A binder to this site on an OST-HTH/LOTUS domain protein from Actinomycetes had to accommodate basic side chains on helices, acidic ones on nearby strands, and exposed aromatic and aliphatic groups, all within a single footprint. The starting binder was a 119-residue nanobody. The structures described here, and every gain or loss of affinity, came from computation and were not measured.

Target sequence: MTASVLKRTLLRKDPTFSESDHGYRTFGEVLRNLAERGIVELGTGPAAGDPEVSLPERDEAGDAFALVAAVVSESDGPSALSGLKNHLRKRRPDFSEKALGYRNFLQFCRAAAEAGAVTLRWDDDAEDYLVTT

Starting nanobody sequence: QVQLVESGGGLVQPGGSLRLSCAASGSLFKKLNVGWYRQAPGEQRESVASMDKGGNAEYADSVKGRFTISRDNAKNTVALQMNSLKPEDTAVYYCHAEGFRGPDEYEYWGQGTQVTVSS

Here is the predicted structure of the unmutated complex.
Amino acid sequence: MTASVLKRTLLRKDPTFSESDHGYRTFGEVLRNLAERGIVELGTGPAAGDPEVSLPERDEAGDAFALVAAVVSESDGPSALSGLKNHLRKRRPDFSEKALGYRNFLQFCRAAAEAGAVTLRWDDDAEDYLVTT
Amino acid sequence: QVQLVESGGGLVQPGGSLRLSCAASGSLFKKLNVGWYRQAPGEQRESVASMDKGGNAEYADSVKGRFTISRDNAKNTVALQMNSLKPEDTAVYYCHAEGFRGPDEYEYWGQGTQVTVSS
Repeated sequence: MTASVLKRTLLRKDPTFSESDHGYRTFGEVLRNLAERGIVELGTGPAAGDPEVSLPERDEAGDAFALVAAVVSESDGPSALSGLKNHLRKRRPDFSEKALGYRNFLQFCRAAAEAGAVTLRWDDDAEDYLVTT
Repeated sequence: QVQLVESGGGLVQPGGSLRLSCAASGSLFKKLNVGWYRQAPGEQRESVASMDKGGNAEYADSVKGRFTISRDNAKNTVALQMNSLKPEDTAVYYCHAEGFRGPDEYEYWGQGTQVTVSS
């Protein structure tokens, strides 16, 4: 949505809103401050001075793949897949592959390998996958 | 080929304690990662505590310092000690286990046990 549409929607929900009550001269200054803080993104709108406003794009799966790679790279040697989810949870206690849309942790790690973040190998002796970067 | 059965749920006052237990069938228990999940009405099931087959435990931030997971491989049991309980801990608690049979991963769930924290 554009900045003008967003401001009209905001005023409809809160008619008493004013930029100056928050220390800004224009709604554009409000939006630029939010964008500098990473709360919104500003893009080219249909008219000059009326930018497109959106929520930041988040690649939640890609962020999680980077986390896996970081945790694995910190290990002295290959990481066993069976312990890797708990290692991820040390850094990100709410980590859940199911919340990211994966059936199980192995499927998540296979997706990370397809994305190039890690390499998986089944090891018969360990009865486990070994994960490396 | 693994069955999980929870017990120890119930009604408790805020600030109270409960100990959940999960009995596992089968000889594969020591090879499994185990854990506890919970689900409140209208909420998604969330991880509460987990312990890998090596005995390393992790906890959700909301329960750290109050809950303790333990396992006994000789008795095929997983326990969750829940202290300083709060109304927001009210949920059905599920025992969970996962592991490999060859290169394939398997997952097991208990039936759930209700925990209610209310004055």

Residues are numbered sequentially along each chain, not by an antibody convention. Each variant carried nanobody mutations and was compared with the parent sequence, the best design up to that point. Initially, the nanobody's CDR1 reached target Ser82 and Glu127, CDR2 lay against Asn86 and Lys90, and CDR3 spanned the hydrophobic patch and the basic residues Lys85 and Lys98.

L32M+D104E decreased predicted affinity. Neither Leu32 in CDR1 nor Asp104 in CDR3 had held a steady contact with the target, and the variant could not be placed reliably. The contacts therefore did not explain the loss.

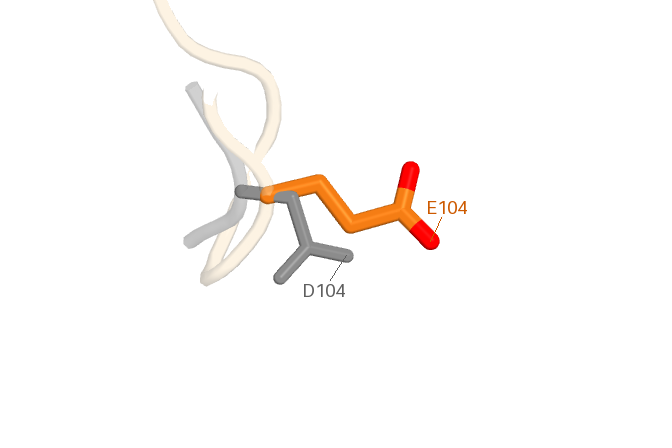
D104E, overlaid on the parent pose, with the old side chain gray and the new one orange; target residues, blue in these close-ups, are too distant to appear. In every panel, a dashed line is a polar contact in that particular model; the text counts only contacts that most of the models share.

K31S+S50G+F100Y+E107L was predicted to impair binding severely. Binder Lys31 and Glu107 had formed salt bridges with target Glu127 and Lys98, Ser50 had hydrogen-bonded to target Asn86, and Phe100 had rested on target Leu81, Trp122 and Tyr129. No dependable binding mode emerged. Removing charges and a hydroxyl across all three CDRs was a plausible cause, although no mutation could be singled out.

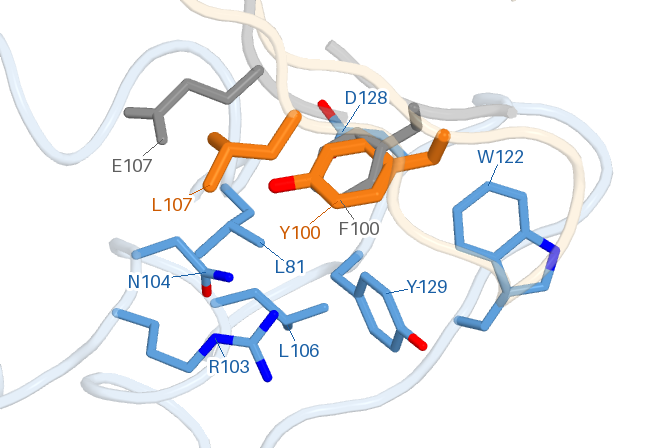
F100Y and E107L with target Leu81, Arg103, Leu106, Trp122 and Tyr129.

Predicted affinity also fell sharply with E58T+F100D, which left the complex poorly defined. Glu58 in CDR2 had lain against target Asn86 and Lys90, and threonine offered less reach and no charge. At position 100, a carboxylate replaced a ring facing hydrophobic groups near the target's Asp128, probably a poor exchange.

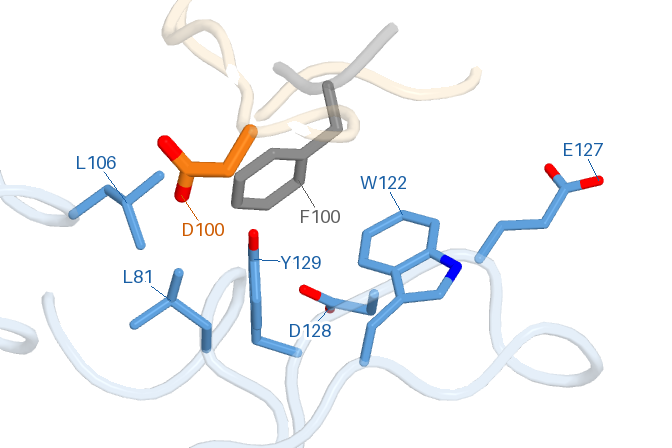
F100D among target Leu81, Trp122, Glu127, Asp128 and Tyr129.

The CDR3 pair P103V+E105Q produced a large decrease in predicted affinity. Binder Pro103 had contacted target Trp122 and made a backbone hydrogen bond to Tyr129, while binder Glu105 had lain along target Asn104 and Leu106, bonding to the latter's backbone. The variant's placement was uncertain. Losing proline's rigidity or glutamate's strong hydrogen-bond acceptor may have unsettled the loop.

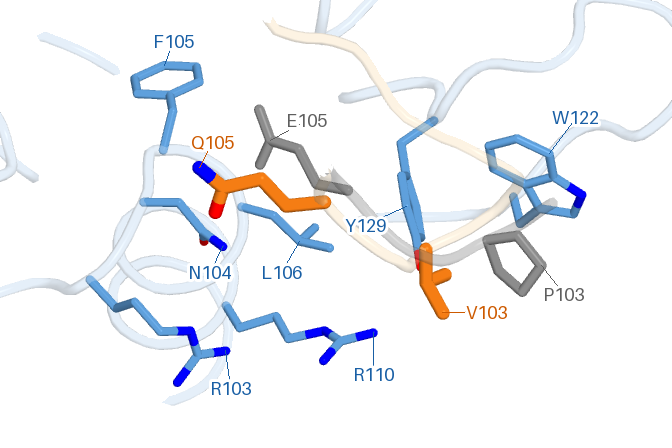
P103V and E105Q, overlaid on the parent pose, with target Asn104, Leu106, Trp122 and Tyr129.

N56S+P103L was likewise predicted to impair binding strongly, and gave no trustworthy structure. Asn56 in CDR2 had bonded to target Asn86 through its backbone, which serine could in principle also do. The repeated loss on replacing Pro103 suggested that its ring mattered more than added hydrophobic bulk, but neither test isolated it.

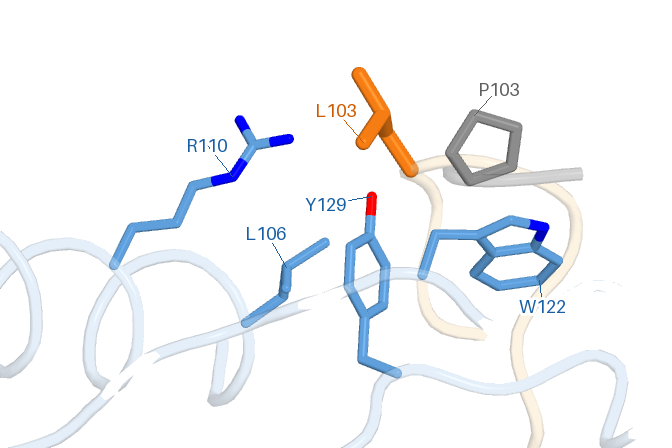
P103L beside target Leu106, Arg110, Trp122 and Tyr129.

With K30Y+K53R, predicted affinity increased. Lys53 in CDR2 had only grazed target Ser82, Glu127 and Asp128. Arginine settled against Ser82 and Asp128, formed a salt bridge with Asp128 and hydrogen-bonded to the backbone of Ala126 and Glu127, as suits a guanidinium group with several donors. Binder Ser47 also gained a hydrogen bond to target Arg89, and Phe100 reached target Asp128. Position 30 in CDR1 had no steady contact before or after, so Arg53 was the likelier, though unproven, contributor. This variant became the parent sequence.

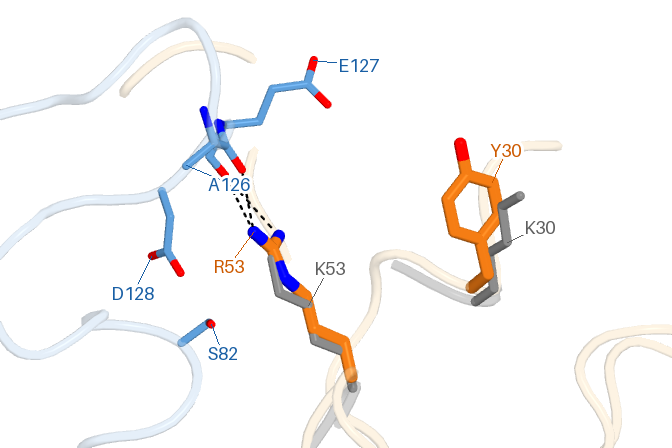
K53R and K30Y with target Ser82, Ala126, Glu127 and Asp128.

N33V+Y59G+G102N+E107I greatly decreased predicted affinity. Binder Asn33 had hydrogen-bonded to the backbone of target Ser82, and Glu107 had paired with target Lys98, despite lying near Glu97. Aliphatic replacements could make neither interaction. Tyr59 in CDR2 and Gly102 in CDR3 had only brushed target Pro93 and Trp122, but exchanging glycines can alter backbone shape. The new arrangement remained unresolved.

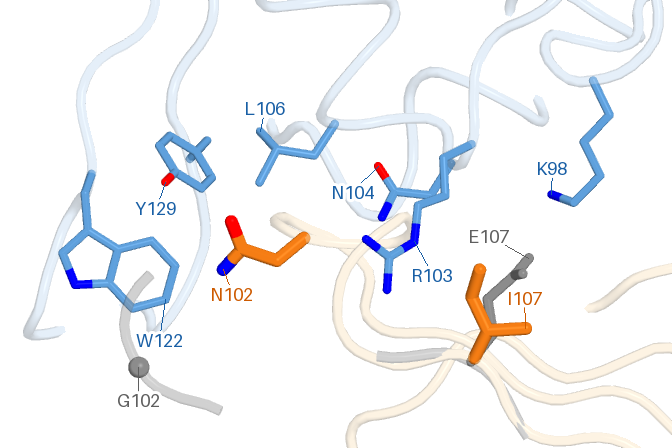
E107I and G102N, overlaid on the parent pose, with target Lys98, Leu106, Trp122 and Tyr129.

For N33H+E98D, the prediction was a severe impairment of binding. The mutations enlarged the CDR1 residue bonded to target Ser82 and shortened the CDR3 acid paired with target Lys85. With no reliable model of the complex, it could only be inferred that the new side chains fitted this parent's geometry poorly.

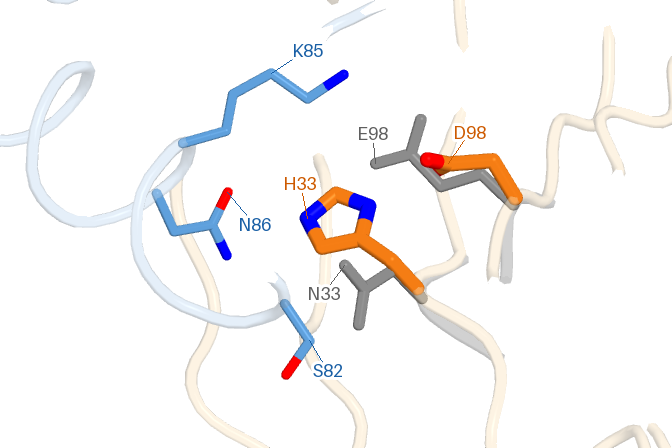
N33H and E98D, overlaid on the parent pose, with target Ser82, Lys85 and Asn86.

A large drop in predicted affinity followed E58D+F100Y. Shortening binder Glu58 may have withdrawn it from target Asn86 and Lys90, while tyrosine added a hydroxyl to the ring seated against target Leu81, Trp122, Asp128 and Tyr129. The variant had no well-defined orientation, and the two effects could not be separated.

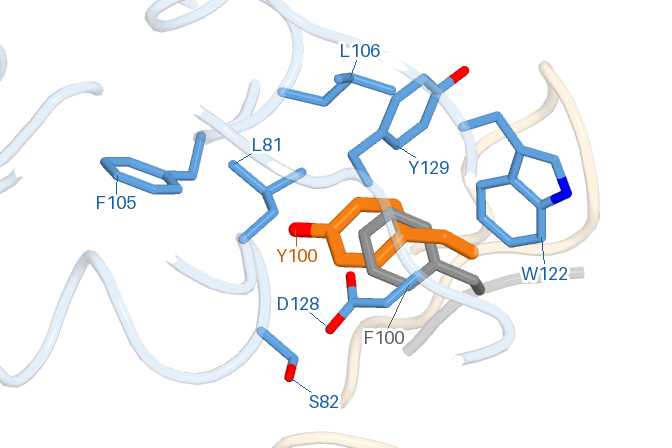
F100Y surrounded by target Leu81, Ser82, Trp122, Asp128 and Tyr129.

K31H+D52E+G55E+F100G was predicted to impair binding substantially. It gave up the lysine paired with target Glu127, lengthened the CDR2 residue lying on target Gly83, added an acid at the noncontacting position 55 and deleted the ring at position 100. No credible complex was obtained. Leaving the hydrophobic patch uncovered was one likely cost.

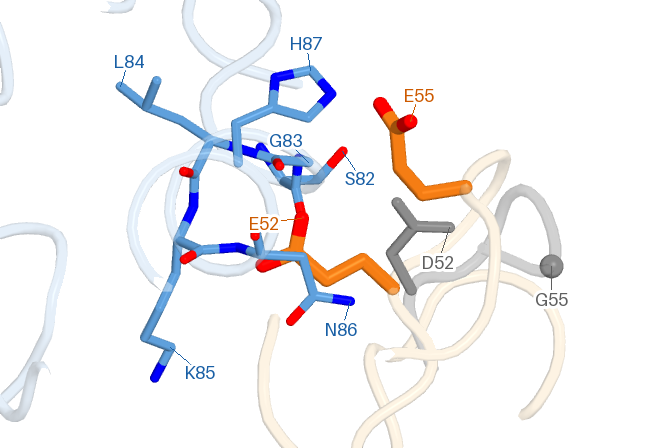
D52E and G55E, overlaid on the parent pose, with target Ser82, Gly83, Asn86 and His87.

N33H+E98D+F100Y+R101K increased predicted affinity. The nanobody shifted on the target, and His33 exchanged asparagine's hydrogen bond for packing against target Ser82, Gly83 and Asn86. Binder Asp98, no longer paired with Lys85, lay on Ser82 and bonded to the Gly83 backbone. Tyr100 contacted target Leu81, Ser82 and Tyr129, while Lys101 skimmed Trp122, where arginine had made no steady contact. In the binder framework, Tyr37 and Ser47 gained hydrogen bonds to target Asn86, and Tyr37 lay against Arg89. Binder Ser47 lost its bond to Arg89, and Arg53 lost its Ser82 contact and Asp128 salt bridge. Three of these mutations had appeared in unfavorable variants, suggesting that their value depended on the combination and its altered orientation. All four were carried into the new parent sequence.

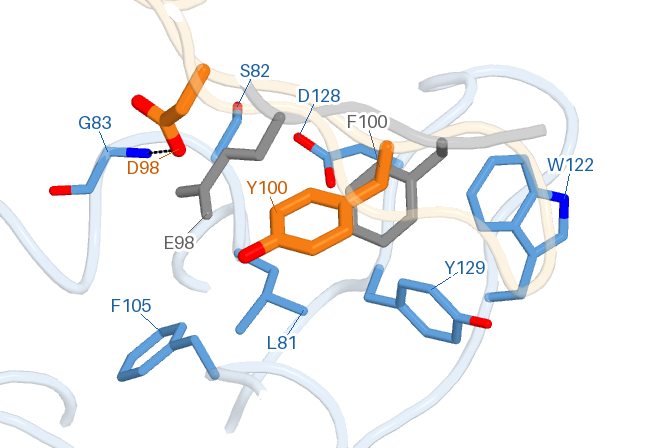
F100Y and E98D with target Leu81, Ser82, Gly83, Trp122 and Tyr129.

Y59F+E107D caused a steep decrease in predicted affinity. In the shifted parent, binder Tyr59 had made a backbone hydrogen bond to target Lys90, and Glu107 had formed salt bridges with target Lys85 and Arg89. Neither replacement held a steady contact, and binder Glu58 came away from target His87. Since phenylalanine retains the same backbone, a broader displacement seemed likely.

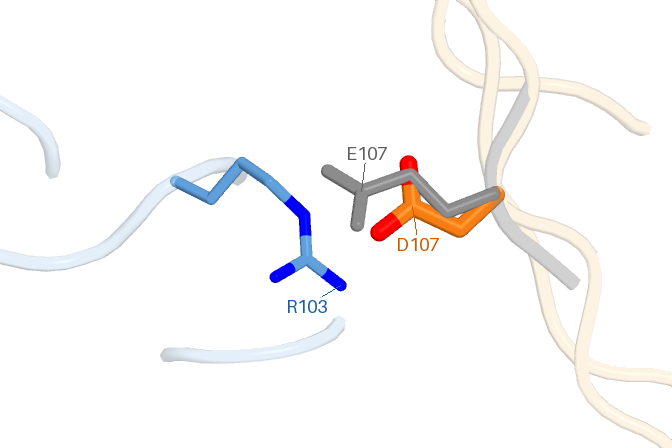
E107D, with the parent nanobody overlaid on the variant's pose, near target Arg103.

Binding was predicted to be greatly impaired by S50N+Y59A+K101N+E105S. Binder Asn50 made only glancing contacts in place of serine's hydrogen bond to target Asn86, Ala59 lost the bond to Lys90, and His33 no longer lay on Asn86. Position 101 still skimmed target Trp122. Binder Glu105 had bonded to the backbone of target Phe105 and Leu106, whereas serine merely brushed Asn104. Removing a charge near target Glu97 apparently did not offset these losses.

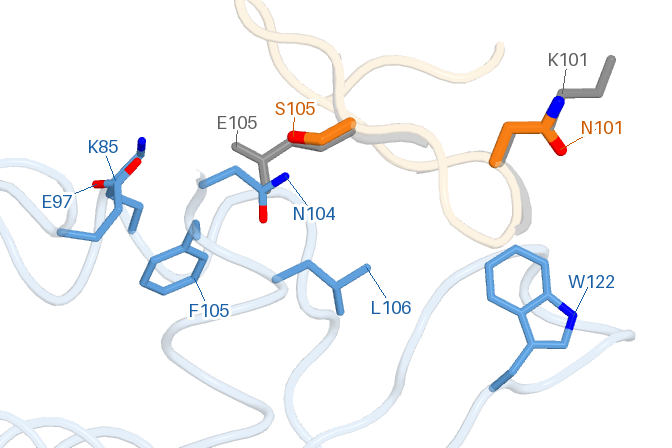
E105S and K101N with target Glu97, Asn104, Phe105, Leu106 and Trp122.

Y59F+P103G decreased predicted affinity. Here binder Phe59 kept the backbone bond to target Lys90, so that contact did not require the hydroxyl. Gly103, like proline, touched target Leu106 and Tyr129 only lightly, but the neighboring binder Gly102 lost its backbone bond to Tyr129. This was consistent with proline holding the CDR3 tip in shape.

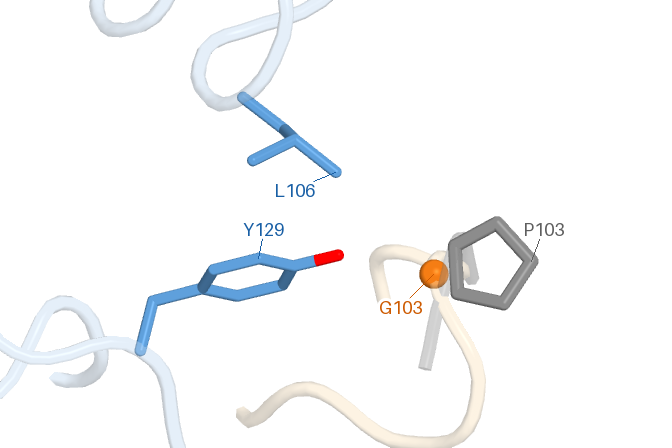
P103G next to target Leu106 and Tyr129.

Predicted affinity decreased markedly with S50K+E107D, for which no reliable placement was found. A long, positive side chain replaced the small CDR2 serine bonded to target Asn86, possibly crowding a surface already rich in basic groups. The CDR3 acid paired with target Lys85 and Arg89 was also shortened, and its share of the loss was unclear.

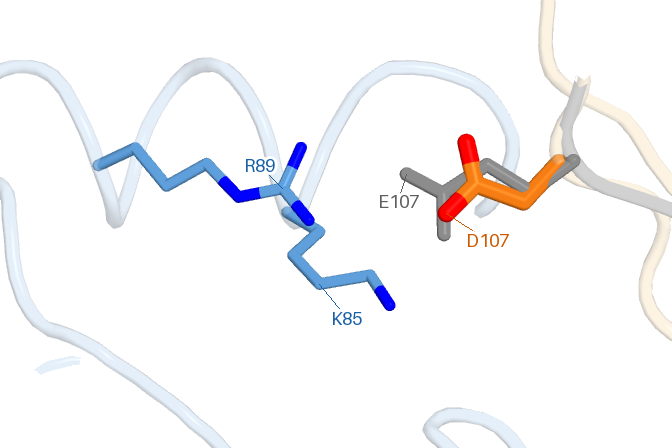
E107D, overlaid on the parent pose, with target Lys85 and Arg89.

D104E+E107D was predicted to improve binding. Binder Asp107 kept the salt bridge with target Lys85 but not that with Arg89, and binder Ser47 gained contact with target Lys90. Binder position 104 remained without a steady partner. These changes did not clearly explain the gain, and each mutation had earlier accompanied a loss, again suggesting dependence on context. Both were retained.

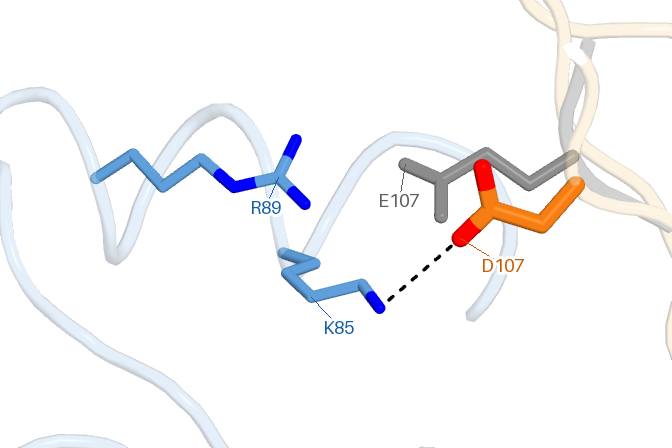
E107D with target Lys85 and Arg89.

This variant was the best overall. It carried K30Y+N33H+K53R+E98D+F100Y+R101K+D104E+E107D, had a confidently modelled interface and far exceeded the starting nanobody in predicted affinity.

Final nanobody sequence: QVQLVESGGGLVQPGGSLRLSCAASGSLFYKLHVGWYRQAPGEQRESVASMDRGGNAEYADSVKGRFTISRDNAKNTVALQMNSLKPEDTAVYYCHADGYKGPEEYDYWGQGTQVTVSS

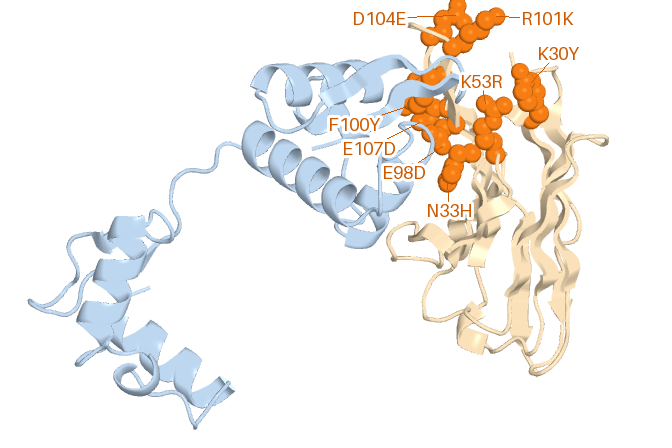
The final complex, with the target pale blue, the nanobody pale orange and the side chains that differ from the start as orange spheres.

Taken together, the predictions favored charge complementarity around an aromatic contact. The target's basic helical face suited acids at binder positions 58 and 107, paired with Lys90 and Lys85, while binder Tyr37, Ser47 and a small Ser50 offered hydroxyls toward Asn86. The acidic region around target Glu127 suited hydrogen-bond donors, with Arg53 forming a salt bridge and Tyr30 a hydrogen bond in the final model. Target Leu81 and Tyr129 called for an aromatic ring at position 100, with tyrosine favored only alongside His33, Asp98 and Lys101, the first two fitting against target Ser82 and Gly83. In CDR3, the preferred designs kept Gly102, Pro103 and the Glu105 carboxylate that bonded to the backbone of target Phe105 and Leu106.

The predictions disfavored variants that removed the ring at position 100, replaced Pro103 or Ser50, shortened Glu58, or neutralized position 105 or 107. Because every variant combined mutations, these preferences remained inferences, and several substitutions that accompanied a predicted loss in one combination belonged to a gain in another.